Student: The target is a DUF4258 domain-containing protein from Cyanophyceae: MSKVDFIISNHAAIEINRRNIRIEDIQQVLNSPQQIISARPGRKIYQSIVDMGGKQYLLRLIVDEENPPVLVTVYRTSKVQKYWR

The starting design is a 72-residue minibinder: QNSSSNSEAEIYRELAKYADEFEELIKRAKSEELKKHIKEILKRQFEDAIKRGGKFDIQIIYNEVEDDVDDQ

Predicted starting complex, target first:
């Protein structure tokens, strides 16, 4: 029901694999982000605090709002307070 | 005269603003694999911006790389 039709850029696919980020976590943030921050016209950052291996991270998804939307990159950071709004 | 388009020239200008910071991040990376990956991220994002007409977002790239280095 909550599947979103996204294009995953080649860069994002590489980073998801290198960082061993679960697709389930990406889908959850895309469908139900805790925060959406406008980076610039047409680009948003979807971000949520996610528990990974017993540690709290901020998972950040950079999304271009094209049709369909494009996932530009994904990464997690332990520096939650650096970006939390 | 520049051989670059206005968009390409703007991307180079943004890179120049962060050049020292990226060089320092590469120096702080503890493994050659991480150093190589940082360079690949920069190259891929630059090429994507040029080839697709997409917009190079140097601040987001820097944050991604800085956080990787700090978490290594």
């Amino acid at each position: 029901m909550s599947k979103v039709d996204f294009i995953i850029s080649n860069h994002a696919a590489i980073e998801i694999n290198r960082r061993n980020i679960r697709i389930e976590d990406i889908q959850q943030v895309l469908n139900s982000p805790q925060q959406i921050i406008s980076a610039r016209p047409g680009r948003k950052i979807y971000q949520s605090i996610v528990d990974m291996g017993g540690k709290q991270y901020l998972l950040r998804l950079i999304v271009d709002e094209e049709n369909p939307p494009v996932l530009v990159t994904v990464y997690r950071t332990s520096k939650v307070q650096k970006y939390w709004r | 005269q520049n051989s670059s388009s206005n968009s390409e020239a703007e991307i180079y200008r943004e890179l120049a603003k962060y050049a020292d910071e990226f060089e320092e991040l590469i120096k702080r990376a503890k493994s050659e694999e991480l150093k190589k990956h940082i360079k690949e991220i920069l190259k891929r994002q630059f090429e994507d911006a040029i080839k697709r007409g997409g917009k190079f977002d140097i601040q987001i790239i820097y944050n991604e790389v800085e956080d990787d280095v700090d978490d290594q």

Where do they meet?

Tutor: None of these binders has been made or tested, so structures and outcomes alike are predictions. The binder's second helix lies against target His11, Ile14, Glu15 and Arg18. In the following loop, binder Asp57 pairs with target Arg40 and Arg43. The acidic third helix faces target Arg18, Arg19, Lys79 and Lys82, and also rests on the target's Ile62, Tyr75 and Tyr83.

Student: Does the N63F variant bind more tightly or more loosely than the start?

Tutor: Far more loosely, by prediction. Binder Asn63, in the third helix, sits against target Tyr83, and with phenylalanine there is no reliable bound arrangement. The ring may be too bulky for that spot. The start remains the incumbent, the best design so far, on which each variant builds.

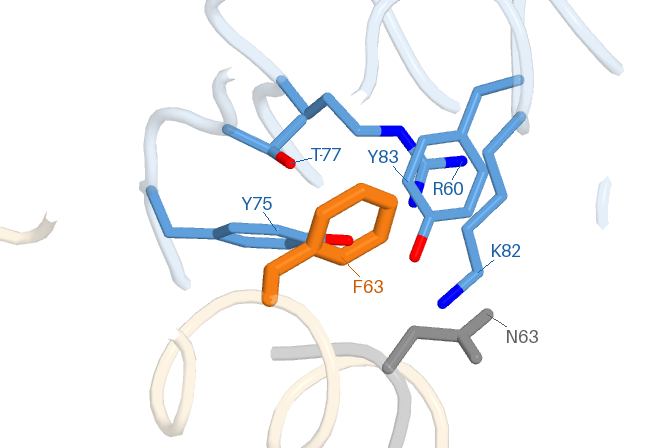
N63F is overlaid on the earlier pose, with the old side chain gray, the new one orange, and target Arg60, Tyr75, Thr77, Lys82 and Tyr83 blue. The close-ups each come from a single predicted structure, whose polar contacts are dashed; a bond that most other predictions lack is treated as absent in the text.

Student: Classify the effect of R44L, Q45Y and N63K together on binding.

Tutor: Greatly decreased, as modelled. In the incumbent, binder Arg44 leans on target Ile14, Gln45 hydrogen-bonds to target His11, and Asn63 meets target Tyr83. The variant cannot be placed with confidence. Its lysine might repel target Lys82, but no single mutation can be blamed.

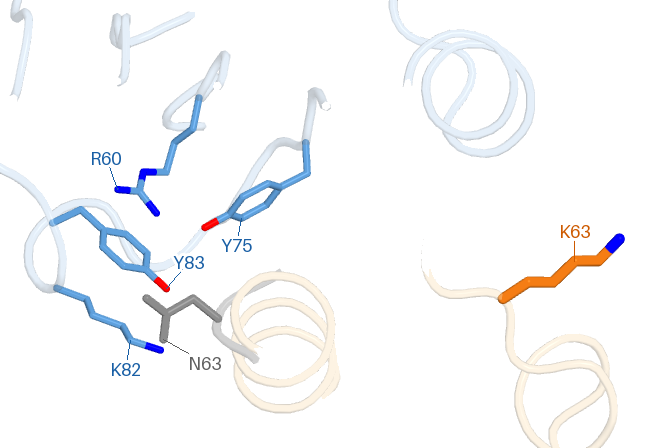
N63K is overlaid on the earlier pose beside target Tyr75, Lys82 and Tyr83.

Student: Would I41K, D57N and D67L make the binder better?

Tutor: Probably not; predicted binding is far worse, with no dependable pose. Binder Ile41 normally touches target His11 and Glu15, while Asp57 pairs with two target arginines. Binder Asp67 bridges to target Lys79 and Lys82 and hydrogen-bonds to target Thr77 and Tyr83. Removing two acids and adding a lysine plausibly suits this basic surface poorly.

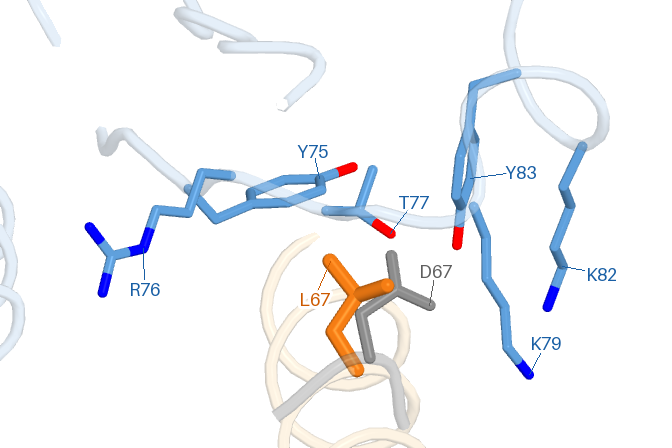
D67L is shown with target Tyr75, Thr77, Lys79, Lys82 and Tyr83.

Student: Does R44T retain less affinity than the incumbent?

Tutor: No, it is predicted to hold far more, and it becomes the incumbent. Where arginine lies against target Ile14, threonine nestles against target His11 and hydrogen-bonds to it. Binder Asp48 now reaches that histidine too, bonding to its backbone, and binder Glu40 meets target Arg18. A shorter polar side chain may let the second helix settle more snugly.

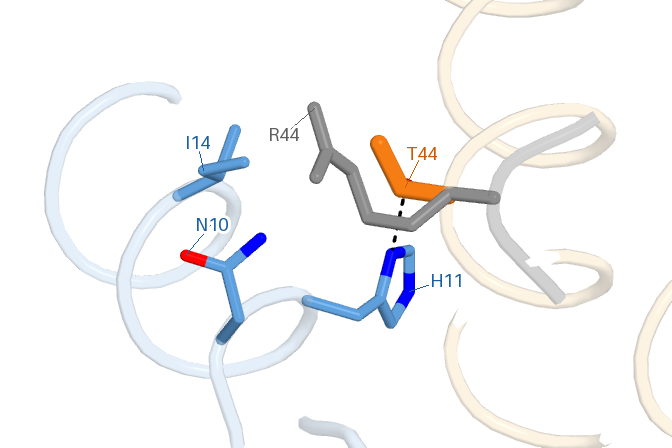
R44T is shown with target Asn10, His11 and Ile14.

Student: Rate Q45M, D57L and D68M together: helps, hurts or neutral?

Tutor: Hurts badly, in the prediction. Binder Leu57 touches target Arg43 and Val72 but gives up the salt bridges to target Arg40 and Arg43. The methionines at 45 and 68 only graze target His11 and Arg19, replacing a packing contact and a salt bridge respectively. The new nonpolar contacts seem not to repay the combined losses.

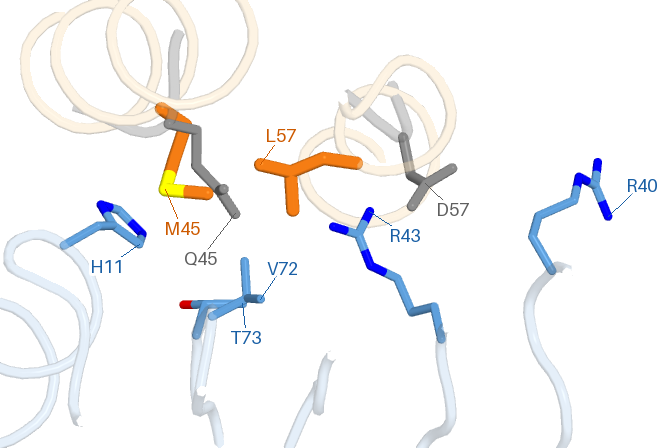
D57L and Q45M are shown with target His11, Arg40, Arg43 and Val72.

Student: Is D71E something I'd regret ordering?

Tutor: Probably; computed binding gets worse. Binder Asp71, near the third helix's end, hydrogen-bonds to the side chain and backbone of target Ser78. Glutamate keeps both bonds and adds one to target Thr77, while binder Glu40 loses its packing against target Arg18. These contacts don't clearly explain the decline.

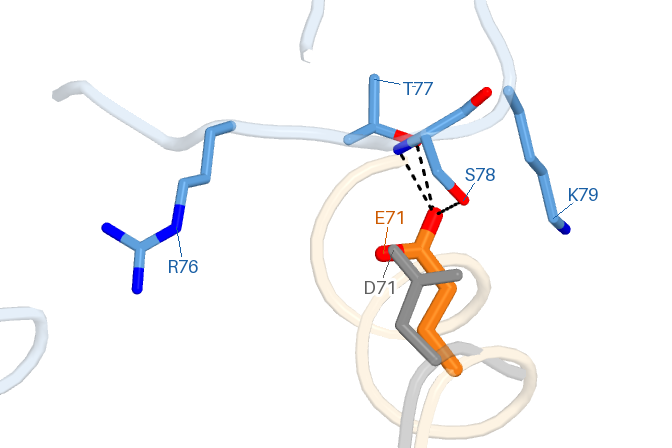
D71E is shown with target Thr77, Ser78 and Lys79.

Student: Does Q45K bind more tightly or more loosely than the incumbent?

Tutor: Much more loosely, as modelled. Lysine touches target His11 as glutamine does, but the binder shifts. Its Thr44 loses the hydrogen bond to that histidine, and its His37 and Glu40 lose packing against target Glu15 and Arg18. A longer, charged side chain here apparently unsettles the second helix.

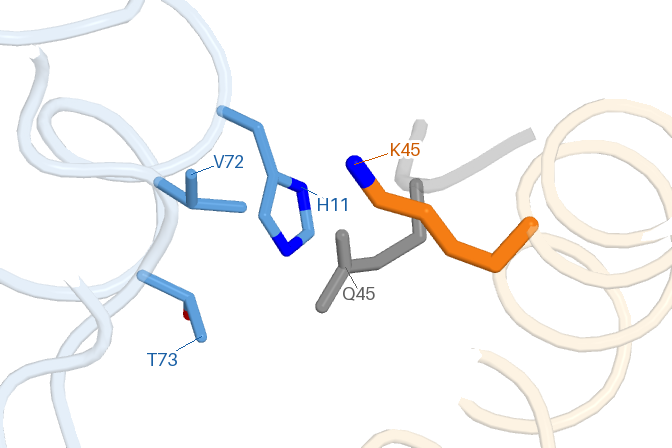
Q45K is shown with target His11, Val72 and Thr73.

Student: How would you classify binding with S4G, T44H and D68L?

Tutor: Increased, by prediction, so this variant becomes the incumbent. Binder His44 keeps threonine's hydrogen bond and packing with target His11. Gly4, in the opening loop, skims target Arg40 and Pro41, where serine has no stable contact. Leu68 gives up a salt bridge and only brushes target Arg19.

Elsewhere, binder Asn6 gains a hydrogen bond to target Arg40, Glu40 trades packing for a salt bridge with target Arg18, and Ile60 reaches target Ile45, though Asp48 releases target His11. The gain may come from these scattered adjustments, and no one mutation can take the credit.

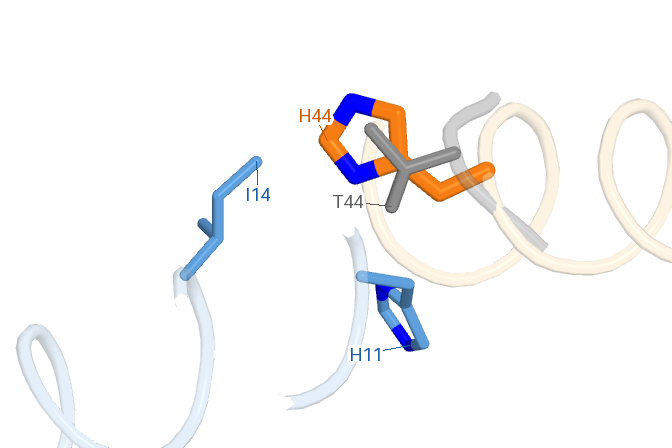
T44H is shown with target His11 and Ile14.

Student: Would L68P improve the binder?

Tutor: Probably not; it looks far worse in the prediction. Binder Leu68 hardly meets target Arg19, yet with proline no convincing complex emerges. Proline lacks the backbone hydrogen that helices rely on, so it may distort the third helix beside binder Asp67.

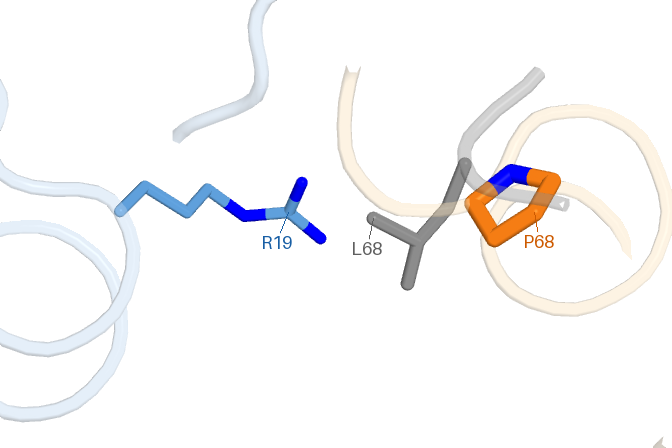
L68P is shown with target Arg19.

Student: Does I60L retain less affinity than the incumbent?

Tutor: No, expected affinity is about the same, and the incumbent stays. Both side chains cover target Ile45 and Ile62, suggesting that this hydrophobic patch accepts either shape. Binder Lys55 slips off target Arg40 and binder Asp48 nears the like-charged target Asp64, without evident net cost.

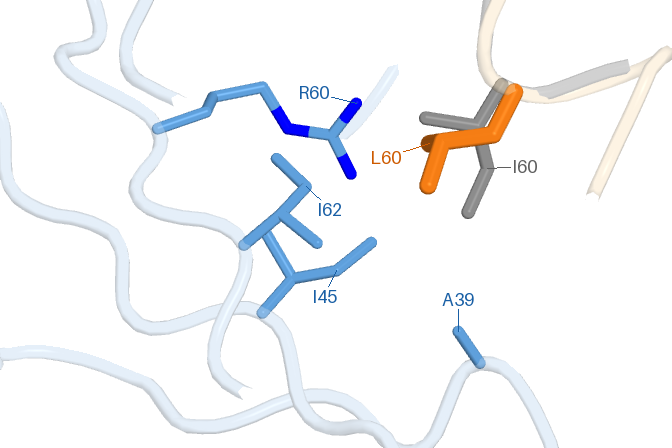
I60L is shown with target Ala39, Ile45, Arg60 and Ile62.

Student: How do you rate I60Q, D67L and D70S together?

Tutor: They hurt predicted binding severely, leaving no trustworthy pose. Glutamine puts a polar group where the binder covers the target's isoleucines. Leucine removes binder Asp67's salt bridges and hydrogen bonds, and serine removes binder Asp70's charge pairing with target Lys79. Both variants containing D67L fare badly, but neither isolates it.

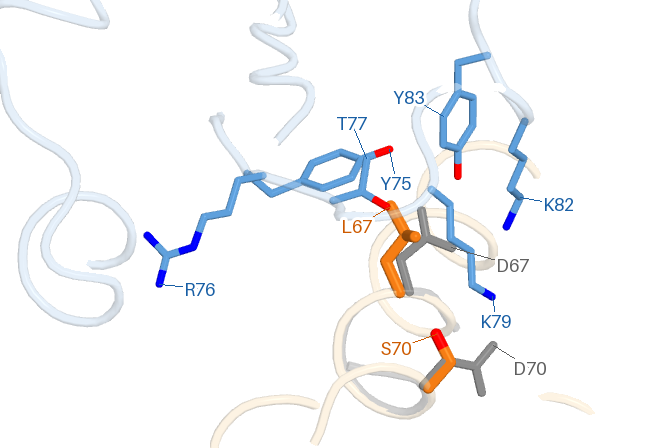
D67L and D70S are overlaid on the earlier pose beside target Thr77, Lys79, Lys82 and Tyr83.

Student: Would I regret ordering E64F?

Tutor: Probably; modelled binding gets far worse. Binder Glu64 lies on target Tyr75 and pairs with target Arg19, despite the like charge of target Glu15 nearby. Phenylalanine contacts that tyrosine and glutamate but forfeits the salt bridge. Binder Asn6 and Lys55 also lose contacts with target Arg40. The charge pair seems worth more than relief from the repulsion.

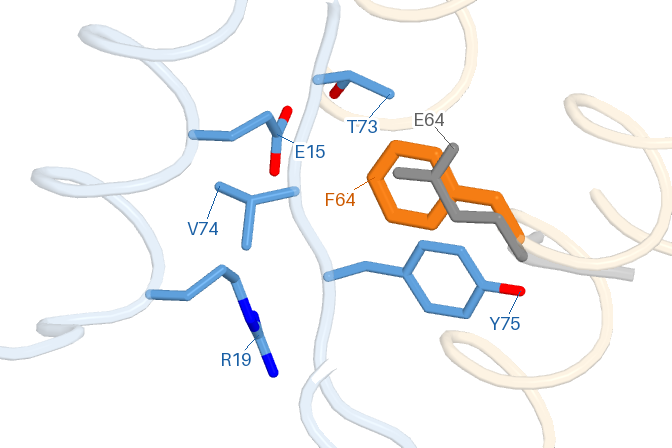
E64F is shown with target Glu15, Arg19 and Tyr75.

Student: Is binding tighter or looser with F56L?

Tutor: Looser, by prediction. Binder Phe56 hydrogen-bonds through its backbone to target Arg40, whereas leucine makes no lasting contact. Binder Asn6 also loses its bond to that arginine, and Lys55 its packing against target Arg43. Since the original contact uses the backbone, the ring may help by shaping the loop.

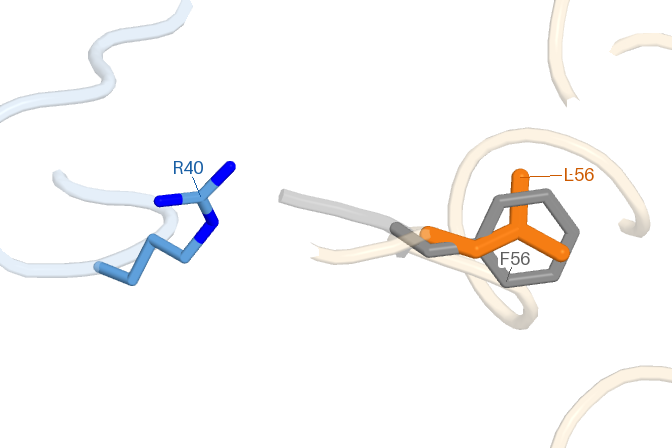
F56L is shown with target Arg40.

Student: Classify the effect of S5G, S31T and I60L.

Tutor: Essentially unchanged, as computed, so none is kept. In the binder's loops, position 5 grazes target Arg40 either way, and position 31 has no regular contact before or after. Binder Leu60 again covers the same target isoleucines as Ile60.

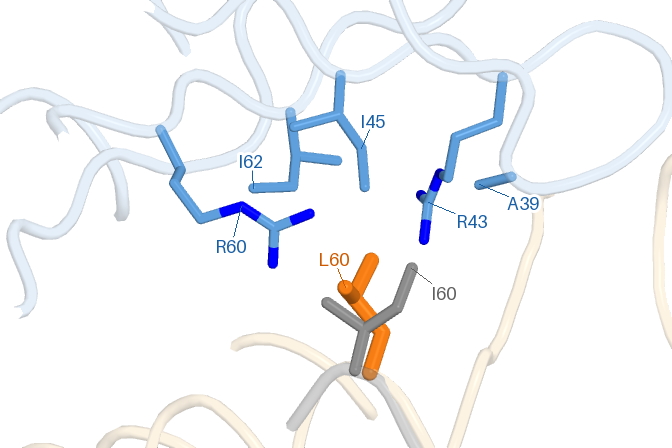
I60L is shown with target Ala39, Arg43, Ile45 and Ile62.

Student: Would S3P, Y12R and H44T make the binder better?

Tutor: Probably not; predicted binding looks unchanged, and the incumbent stands. Binder Pro3 loses serine's backbone bond to target Arg40, while position 12, in the first helix, stays out of the interface. Thr44 engages target His11 much as histidine does. Binder Asp48 gains bonds to target Ser9 and His11, but binder His37 and Ile60 lose packing against target Glu15 and Ile45. The gains and losses may cancel.

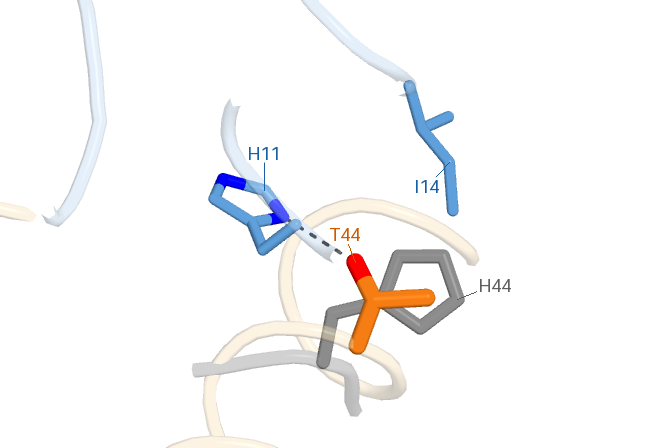
H44T is shown with target His11 and Ile14.

Student: Does N6Q retain less affinity?

Tutor: No, it is expected to retain about the same, and it is not adopted. Binder Asn6's hydrogen bond to target Arg40 gives way to packing, and binder Asp57 also settles against that arginine. That particular bond appears replaceable.

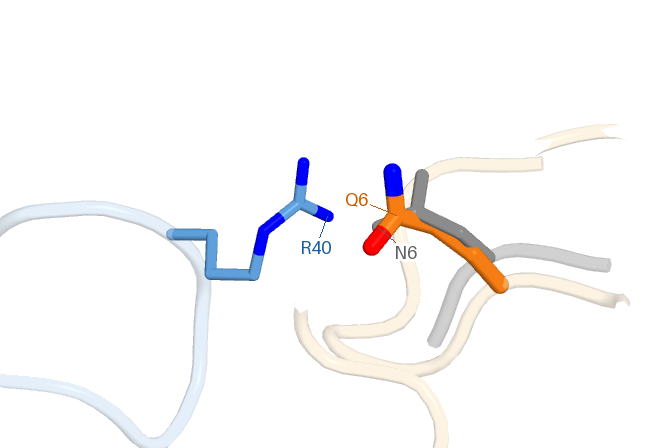
N6Q is shown with target Arg40.

Student: Which design comes out best overall?

Tutor: The one carrying S4G, R44H and D68L relative to the start. It has a confidently modelled interface and is predicted to bind far better.

Its sequence is: QNSGSNSEAEIYRELAKYADEFEELIKRAKSEELKKHIKEILKHQFEDAIKRGGKFDIQIIYNEVEDLVDDQ

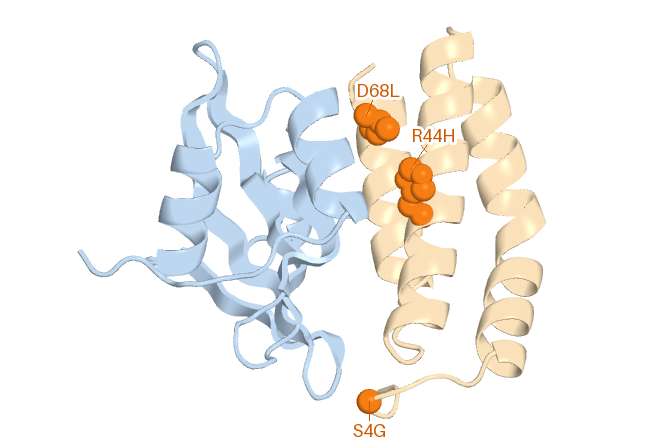
The whole final complex shows the target in pale blue and the binder in pale orange, with orange spheres marking S4G, R44H and D68L.

Student: What does this target want from a binder?

Tutor: The predictions favor acids facing its basic residues: binder Asp57 at target Arg40 and Arg43, Glu64 at target Arg19, Asp67 at target Lys79 and Lys82, and Asp70 at target Lys79. Of these, only Glu64 is supported by a single mutation. They also favor threonine or histidine at binder position 44, hydrogen-bonding to target His11, and isoleucine or leucine at 60, over target Ile45 and Ile62.

On the binder, they prefer Gln45 to lysine, Phe56 to leucine, Asn63 to phenylalanine and Asp71 to glutamate. They disfavor proline at 68 and, generally, trading salt bridges for hydrophobic side chains, although the best design does without the bridge from Asp68.